# Redesigning a nanobody against co-chaperonin GroES

The target is co-chaperonin GroES: MNIKPLADRVLILPAPAEEKTIGGIIIPDTAKEKPLKGEVVAVGHGTKDEEMVLKVGDTVLYGKYAGTELEVEGTKYLIMRQSDVLAILG

The starting nanobody, numbered sequentially rather than by an antibody scheme: QVQLVESGGSLVQPGGSLRLSCAASGRLSSNGSMGWFRQAPGKEREFVAAILLSIGATNYADSAKGRFTLSRDNTKNTVYLQMNSLKPDDTAVYYCAARQIPSLKPPPSLFDYWGQGTQVTVSS

Predicted structure:
């Protein structure tokens, strides 16, 4: 299966969430309100109004509820608009 | 253990085309990635292209875009690098590389398995 995002969309592979423990107690999900990390694995061509600036291989931050989930062969991806990405790391 | 075997390296004239193959054997995950690097004499190993085996997503170095196409066969154990419009600057040993996770990041230190390389020479 080949996946190509349309227009200003990007395909992101989420990084695993980090767990933080204090004294052996797992921190609740509410303490994980920080932005999430992922790798850009495909990009669209952009639009007249939004040039594609994300590149394949970028590590990005995005909001917890950004994008639409897609699963292929047991691996979960997110597809979202470039404007839903918060930052490029690194 | 994963073994990678490259083939297809040859001497070609400038402007010519060449197709490299890399076959993986062993326990390479269908959710892994494979790619190509190259190394010219006296230079560091350079990223050329990589592909996610499960979804066919690719990353190309700027020097490869528009001229090289990376693809995989139906079994996802073999990848092909179609090289068109070859230039003398493309002369190098081409190495197949692989990793067990679905990442397209270029640094060679991120790849776990390497082939022995196949020589491509572009000369008149």
């Amino acid at each position: 299966m080949n996946i190509k995002p349309l227009a200003d969309r990007v395909l992101i592979l989420p990084a695993p969430a980090e767990e933080k423990t204090i004294g052996g107690i797992i921190i609740p999900d509410t303490a994980k309100e920080k932005p999430l990390k992922g790798e850009v694995v495909a990009v669209g061509h952009g639009t007249k109004d939004e040039e594609m600036v994300l590149k394949v291989g970028d590590t990005v931050l995005y909001g917890k509820y950004a994008g639409t989930e897609l699963e292929v062969e047991g691996t979960k991806y997110l597809i979202m608009r470039q404007s839903d990405v918060l930052a490029i790391l690194g | 253990q994963v073994q990678l075997v490259e083939s297809g390296g040859s001497l070609v004239q400038p402007g010519g085309s060449l197709r490299l193959s890399c076959a993986a054997s062993g326990r390479l995950s269908s959710n892994g990635s494979m790619g190509w690097f190259r190394q010219a004499p006296g230079k560091e190993r350079e990223f050329v292209a990589a592909i996610l085996l499960s979804i066919g997503a690719t990353n190309y170095a700027d020097s490869a875009k528009g001229r090289f196409t990376l693809s995989r066969d139906n079994t996802k154990n073999t990848v092909y690098l179609q090289m068109n419009s070859l230039k003398p600057d493309d002369t190098a040993v081409y190495y197949c590389a692989a990793r067990q996770i679905p990442s397209l990041k270029p640094p060679p230190s991120l790849f776990d398995y390497w082939g022995q390389g196949t020589q491509v020479t572009v000369s008149s």

All structures and binding effects here are computed predictions, and experiments might show something different.

## Round 1: S54→L

S54→L, in the binder's CDR2, is predicted to strengthen binding, and the variant becomes the current lead. Serine only grazes target M1, V72, E73 and Y77, whereas leucine settles against V72 and E73. The added nonpolar contact probably outweighs the losses nearby: binder S30 and N31 give up their hydrogen bonds to target E73, and binder I55 leaves target I3.

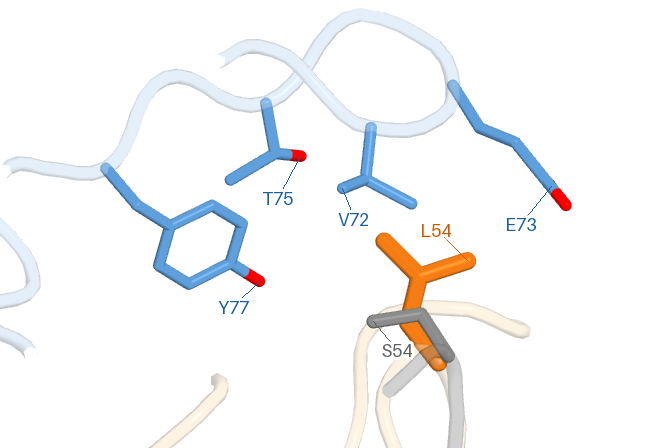
S54→L, with the old side chain gray, the new one orange, and target V72, E73, T75 and Y77 blue. In every panel, a dashed line is a polar contact in that particular model; the description keeps to bonds found in a majority of the models.

## Round 2: L52→V + I55→P + A57→V

L52→V + I55→P + A57→V sharply reduces predicted binding, so the lead stands. In the lead, binder L52 and A57 rest on target V41, and binder I55 meets target V72 and Y77. The variant cannot be placed reliably on GroES. Proline may distort CDR2, but either valine could also contribute.

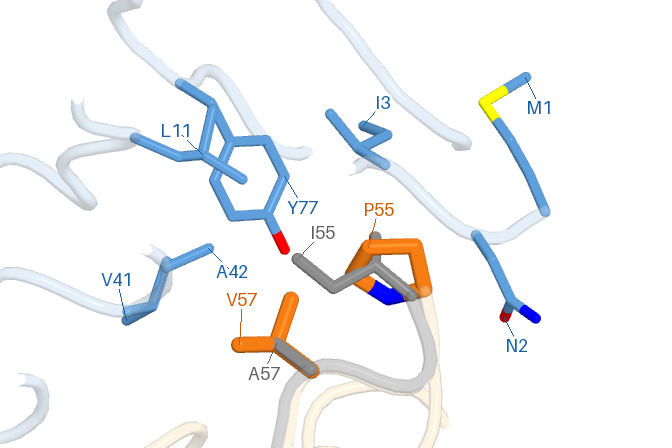
I55→P and A57→V, overlaid on the earlier design's pose, near target I3, V41, A42 and Y77.

## Round 3: N31→A + L54→H + L104→M

Predicted binding is improved by N31→A + L54→H + L104→M, and all three are carried forward. Binder H54 keeps leucine's contact with target V72 and trades E73 for Y77, which it both touches and hydrogen-bonds. Binder A31 loses asparagine's hydrogen bond to target T75. Binder M104, like leucine, covers target V41 and V56 while its backbone bonds to E39.

Nearby, binder S30 regains its bond to target E73, and binder L52 shifts from target V41 to Y77. Binder I55 leaves that tyrosine and forms a backbone-to-backbone hydrogen bond with target I3. Histidine's polar ring plausibly suits the tyrosine, though its share of the gain is not isolated.

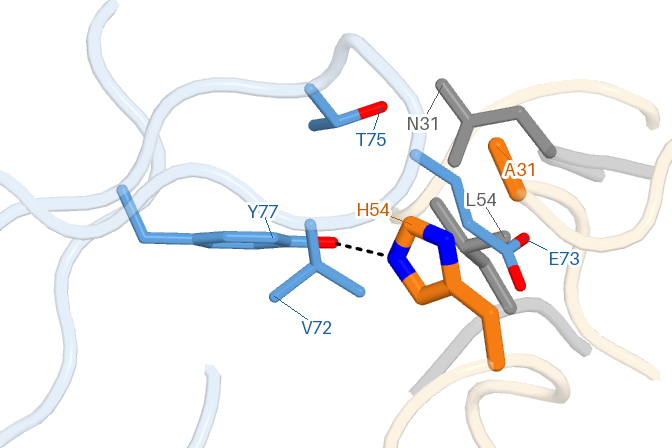
L54→H and N31→A beside target V72, E73, T75 and Y77.

## Round 4: A31→P

A31→P is predicted to weaken binding greatly and is dropped. Both residues merely brush target T75, while binder L52 returns to target V41 and binder I55 replaces it at target Y77. These shifts hardly explain so large an effect. Proline's restricted backbone may be a poor fit for CDR1.

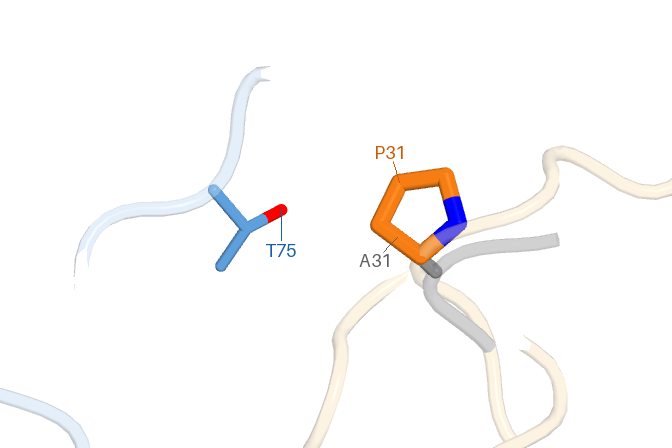
A31→P beside target T75.

## Round 5: K105→L

With K105→L, predicted binding is reduced, and lysine stays. Leucine still lies against target E39 and G57, but cannot reproduce lysine's hydrogen bonds to target T59 and the G57 backbone. Binder M104 also loses target V56, and binder L52 and I55 shift as in round 4. The polar tip of lysine appears to supply something that hydrocarbon bulk cannot.

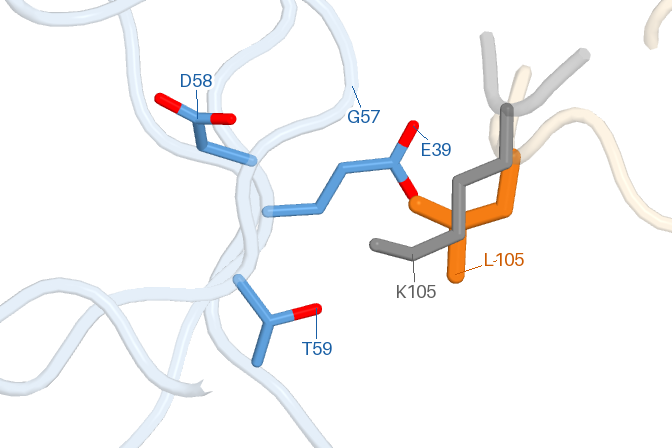
K105→L with target E39, G57, D58 and T59.

## Round 6: T58→V + P108→E

T58→V + P108→E is predicted to weaken binding and is not kept. Binder position 58 only skims target V56 with either side chain, and position 108 has no lasting contact with GroES. Binder M104 slips off target V56, which suggests an indirect effect without showing which substitution causes it.

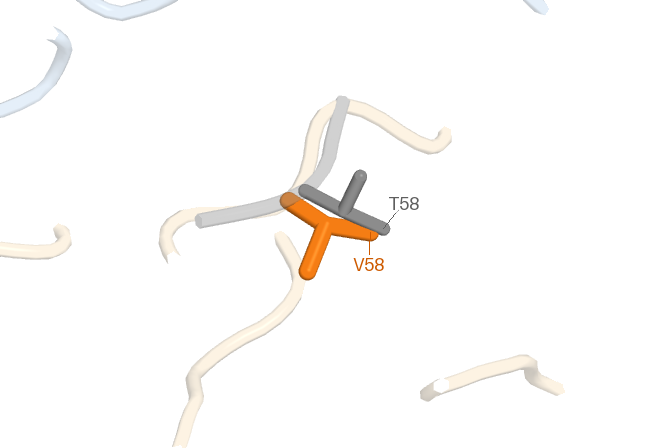
T58→V, with no target residue close enough to draw.

## Round 7: S103→Y + M104→K

Predicted binding falls steeply with S103→Y + M104→K, leaving the lead in place. In the lead, binder S103 and the M104 backbone hydrogen-bond to target E39, while methionine covers target V41 and V56. No dependable complex emerges for the variant. Tyrosine might crowd the glutamate, and lysine would bring a charge to nonpolar valines that cannot compensate for its lost water.

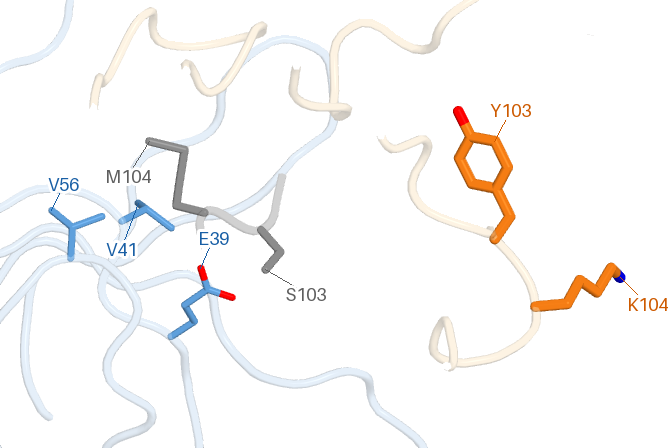
M104→K and S103→Y, overlaid on the earlier design's pose, with target E39, V41 and V56.

## Round 8: S33→T + L52→I + F111→Y

S33→T + L52→I + F111→Y is predicted to strengthen binding and gives a new lead. Binder I52 sits against target V41, where leucine had been touching Y77. Binder I55 regains that tyrosine, although binder M104 loses target V56. Binder positions 33 and 111 make no persistent target contact before or after. A better CDR2 fit is a reasonable guess, but those other substitutions could help by shaping the loops.

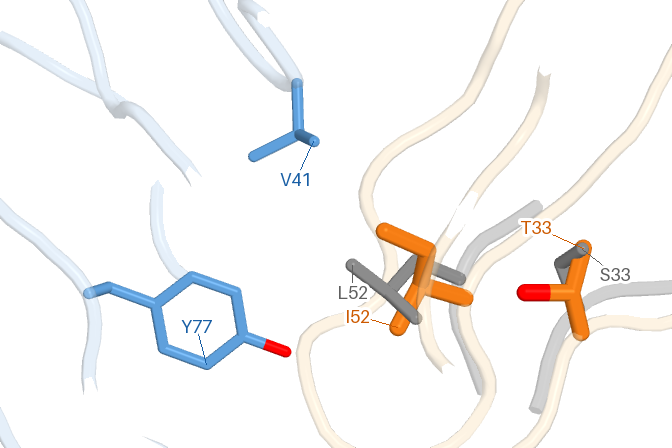
L52→I and S33→T with target V41 and Y77.

## Round 9: I52→P + I55→V + A57→I

I52→P + I55→V + A57→I greatly reduces predicted binding and is discarded. The lead's I52 contacts target V41, its I55 nestles among target I3, V72 and Y77, and its A57 just reaches target V41 and A42. The variant's placement is too uncertain to read contacts from. As in round 2, adding a proline while resizing other side chains may disrupt the shape of CDR2.

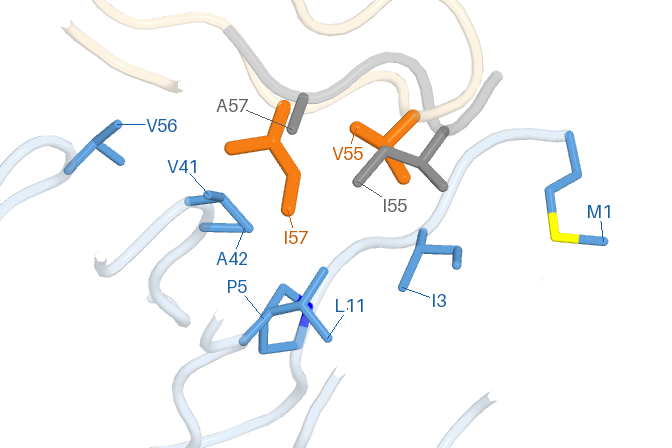
I55→V and A57→I, overlaid on the earlier design's pose, near target I3, L11, V41 and A42.

## Round 10: M104→H

M104→H alone is predicted to weaken binding severely, so methionine remains. It lies against target V41 and bonds through its backbone to target E39, whereas the histidine variant finds no convincing position on GroES. Since leucine also fits here and the lysine variant fared badly, this site seems to prefer a nonpolar, nonaromatic side chain.

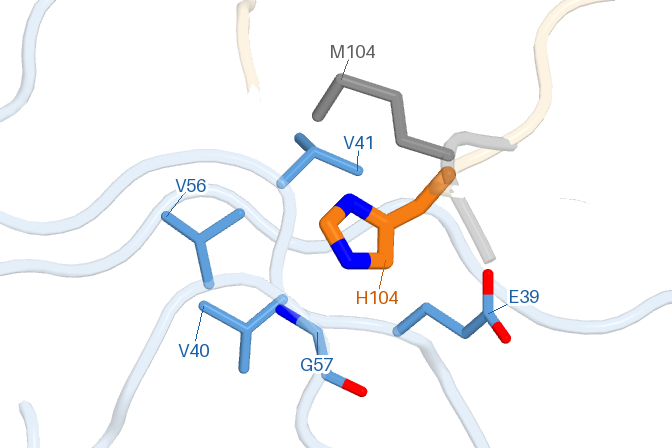
M104→H among target E39, V40, V41, V56 and G57.

## Round 11: S109→E

Predicted binding is essentially unchanged by S109→E, and the current lead is retained. Neither side chain engages the target consistently, so the added charge probably stays in solvent.

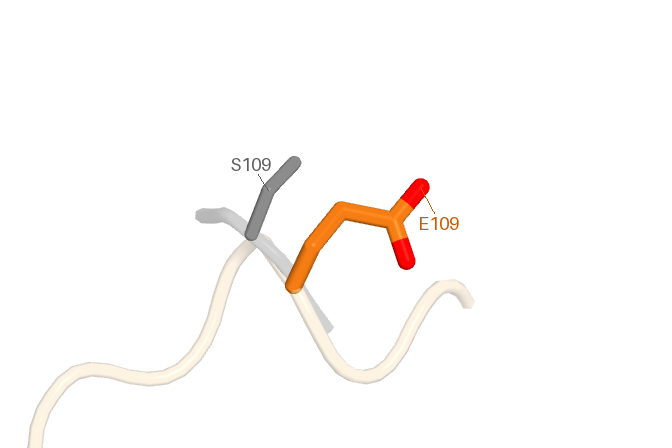
S109→E, with no target residue near enough to show.

## Round 12: I55→L + N59→Y + S103→K

I55→L + N59→Y + S103→K brings a large drop in predicted binding and is set aside. Some contacts look attractive: binder Y59 adds target G57 to the existing V56 contact, and binder K103 replaces a hydrogen bond to target E39 with a salt bridge. Binder M104 and K105 also gain contact with target E39 and G57, respectively.

However, binder L55 keeps its nonpolar neighbours but loses the backbone bond to target I3. Binder R72, in the framework, loses its bonds to target M1 and N2, and binder I52 leaves target V41. Releasing the target's N-terminus may cost more than the new contacts repay.

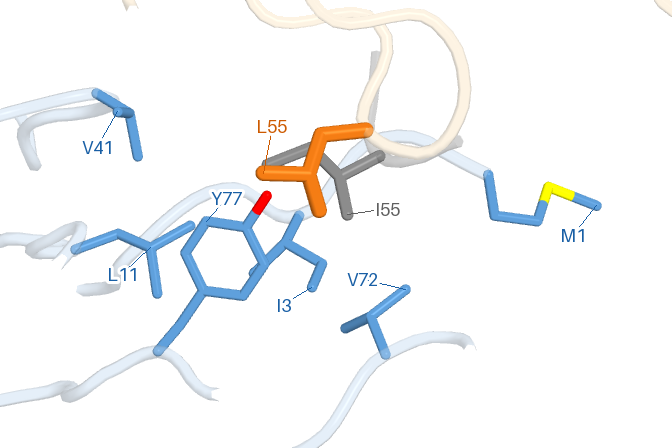
I55→L near target M1, I3, V72 and Y77.

## Round 13: I55→L + P102→L + K105→L

Predicted binding is much reduced with I55→L + P102→L + K105→L, and the lead holds. The substitutions alter binder I55 beside target I3, binder P102 against target L13 and Y77, and binder K105 at target G57 and T59. No trustworthy bound arrangement results. K105→L was unfavorable by itself in round 5, and the other leucines may compound that loss.

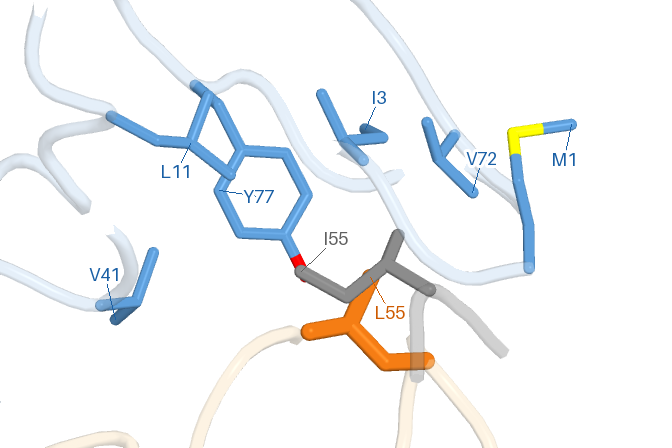
I55→L with target I3, L11, V41, V72 and Y77.

## Round 14: I55→V + K105→H

I55→V + K105→H is predicted to weaken binding markedly and is not adopted. Binder V55 preserves isoleucine's contacts, including the backbone bond to target I3. Binder H105 still touches target E39 but no longer hydrogen-bonds to G57 or T59. This points toward the loss of lysine's reach, although the smaller valine may also fill its site less well.

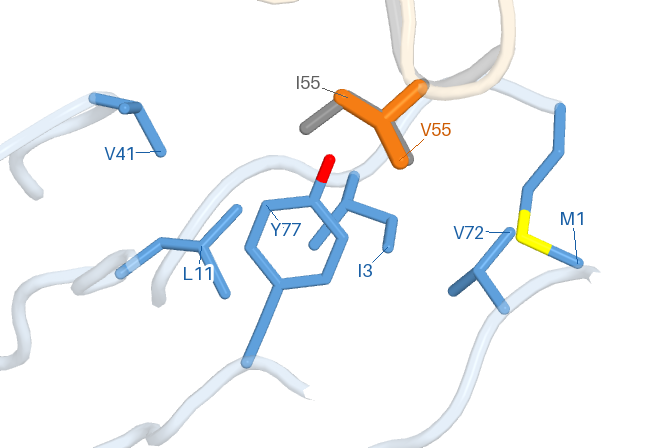
I55→V with target I3, L11, V41, V72 and Y77.

## Round 15: I101→E + P107→D

I101→E + P107→D improves predicted binding, making this variant the current lead. Neither CDR3 position holds a stable contact with GroES before or after. Binder M104 recovers target V56, while binder P102 loses target Y77. The contacts do not clearly explain the gain, which might reflect loop shape or longer-range electrostatics.

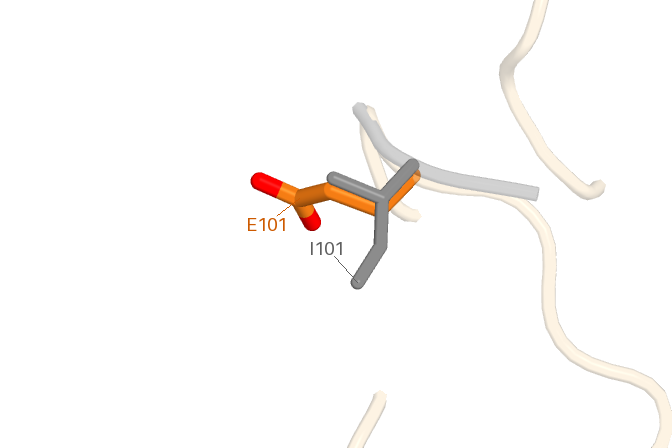
I101→E, with no target residue within drawing range.

## Round 16: I52→L + M104→L + P108→E

Predicted binding is reduced by I52→L + M104→L + P108→E, so none is kept. Binder L52 still meets target V41, binder L104 retains target E39, V41 and V56, and binder position 108 remains unengaged. The contacts therefore offer no explanation. P108→E also featured in the loss in round 6, but neither round tests it alone.

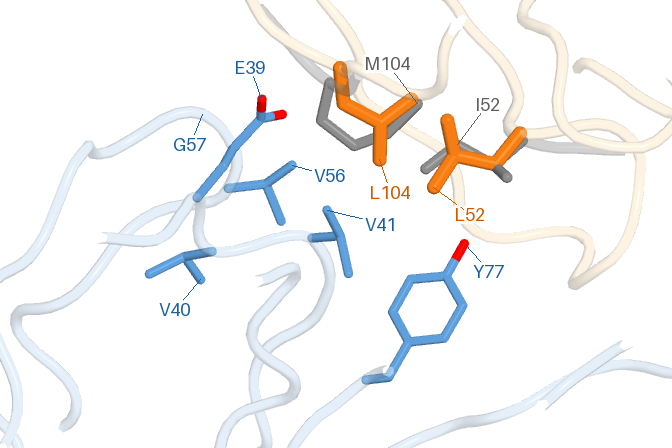
M104→L and I52→L near target E39, V41, V56 and Y77.

## Round 17: T33→S + H54→S + M104→L

T33→S + H54→S + M104→L, which restores three starting residues, is predicted to weaken binding substantially, and the lead carries on. Binder S54 touches target E73, giving up histidine's contacts with V72, T75 and Y77 and its hydrogen bond to the tyrosine. Binder L104 keeps methionine's partners, S33 stays off the interface, and K105 gains a backbone bond to target E39. Losing histidine is the likeliest cause, in keeping with round 1, where a larger residue also outperformed serine.

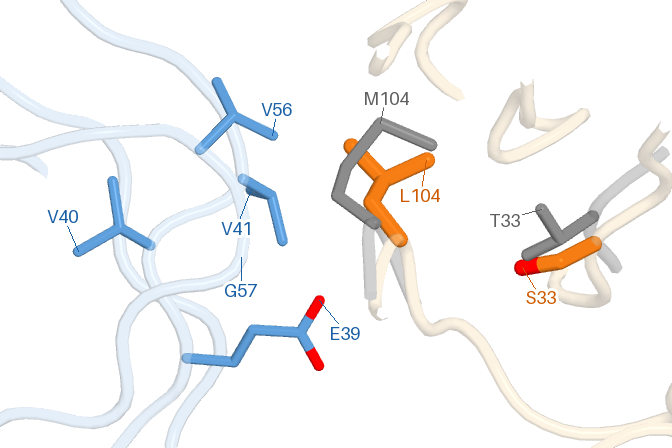
M104→L and T33→S with target E39, V41 and V56.

## Round 18: P102→L + S103→Q

With P102→L + S103→Q, predicted binding is strongly reduced, and the pair is rejected. Binder L102 keeps target L13 and adds T75, but binder Q103 touches target E39 without serine's hydrogen bond. Binder M104 loses its backbone bond to E39 and its contact with target V56, and binder H54 parts from target T75. Larger side chains, or the loss of proline's rigidity, may move CDR3 out of position.

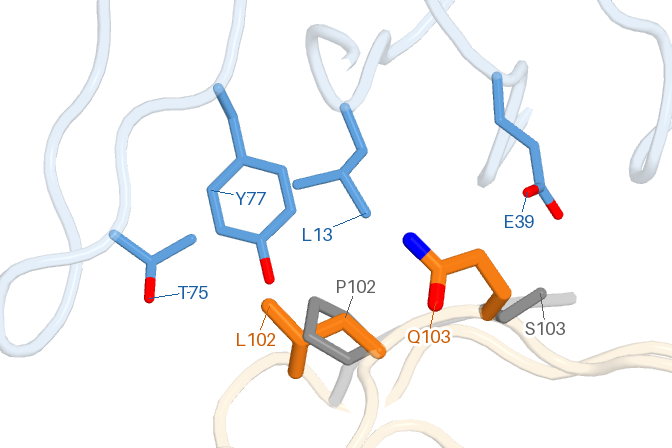
P102→L and S103→Q with target L13, E39, T75 and Y77.

## What GroES wants from a binder

The best design is the lead from round 15, predicted to bind far more strongly than the starting nanobody. It carries N31→A + S33→T + L52→I + S54→H + I101→E + L104→M + P107→D + F111→Y.

Its sequence: QVQLVESGGSLVQPGGSLRLSCAASGRLSSAGTMGWFRQAPGKEREFVAAIILHIGATNYADSAKGRFTLSRDNTKNTVYLQMNSLKPDDTAVYYCAARQEPSMKPDPSLYDYWGQGTQVTVSS

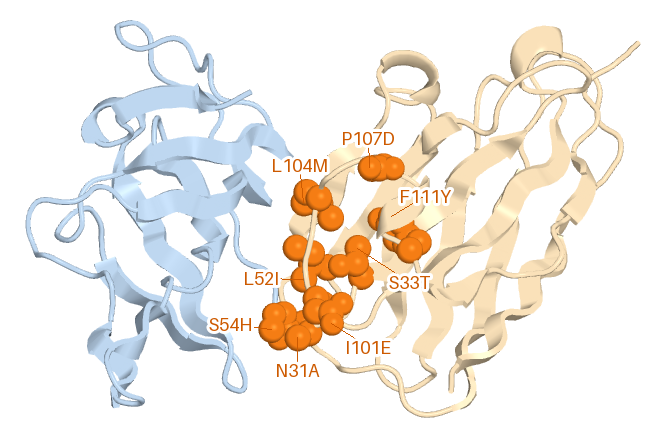
The final complex, with the target pale blue, the binder pale orange, and side chains that differ from the start as orange spheres.

In CDR2, the predictions favor nonpolar contact supported by well-placed hydrogen bonds. Binder H54 offers a ring to target V72, T75 and Y77 and bonds to the tyrosine. Binder I55 fits among target I3, V72 and Y77 while pairing with the I3 backbone, and binder I52 covers target V41. Around them, binder S30 bonds to target E73, binder N59 meets target V56, and binder R72 holds target M1 and N2.

In CDR3, they favor proline at 102 against target L13, a small hydrogen-bonding serine at 103 for target E39, and methionine or possibly leucine at 104 over target V41 and V56. At 105, they favor lysine, whose long side chain donates hydrogen bonds to target G57 and T59. Acidic residues at binder 101 and 107 help as a pair, for unclear reasons.

The predictions argue against proline at binder 31, histidine at 104 and leucine at 105. With less certainty, because these changes came in combinations, they also disfavor proline at 52, replacing I55 or P102, enlarging S103, and putting a charge at 104.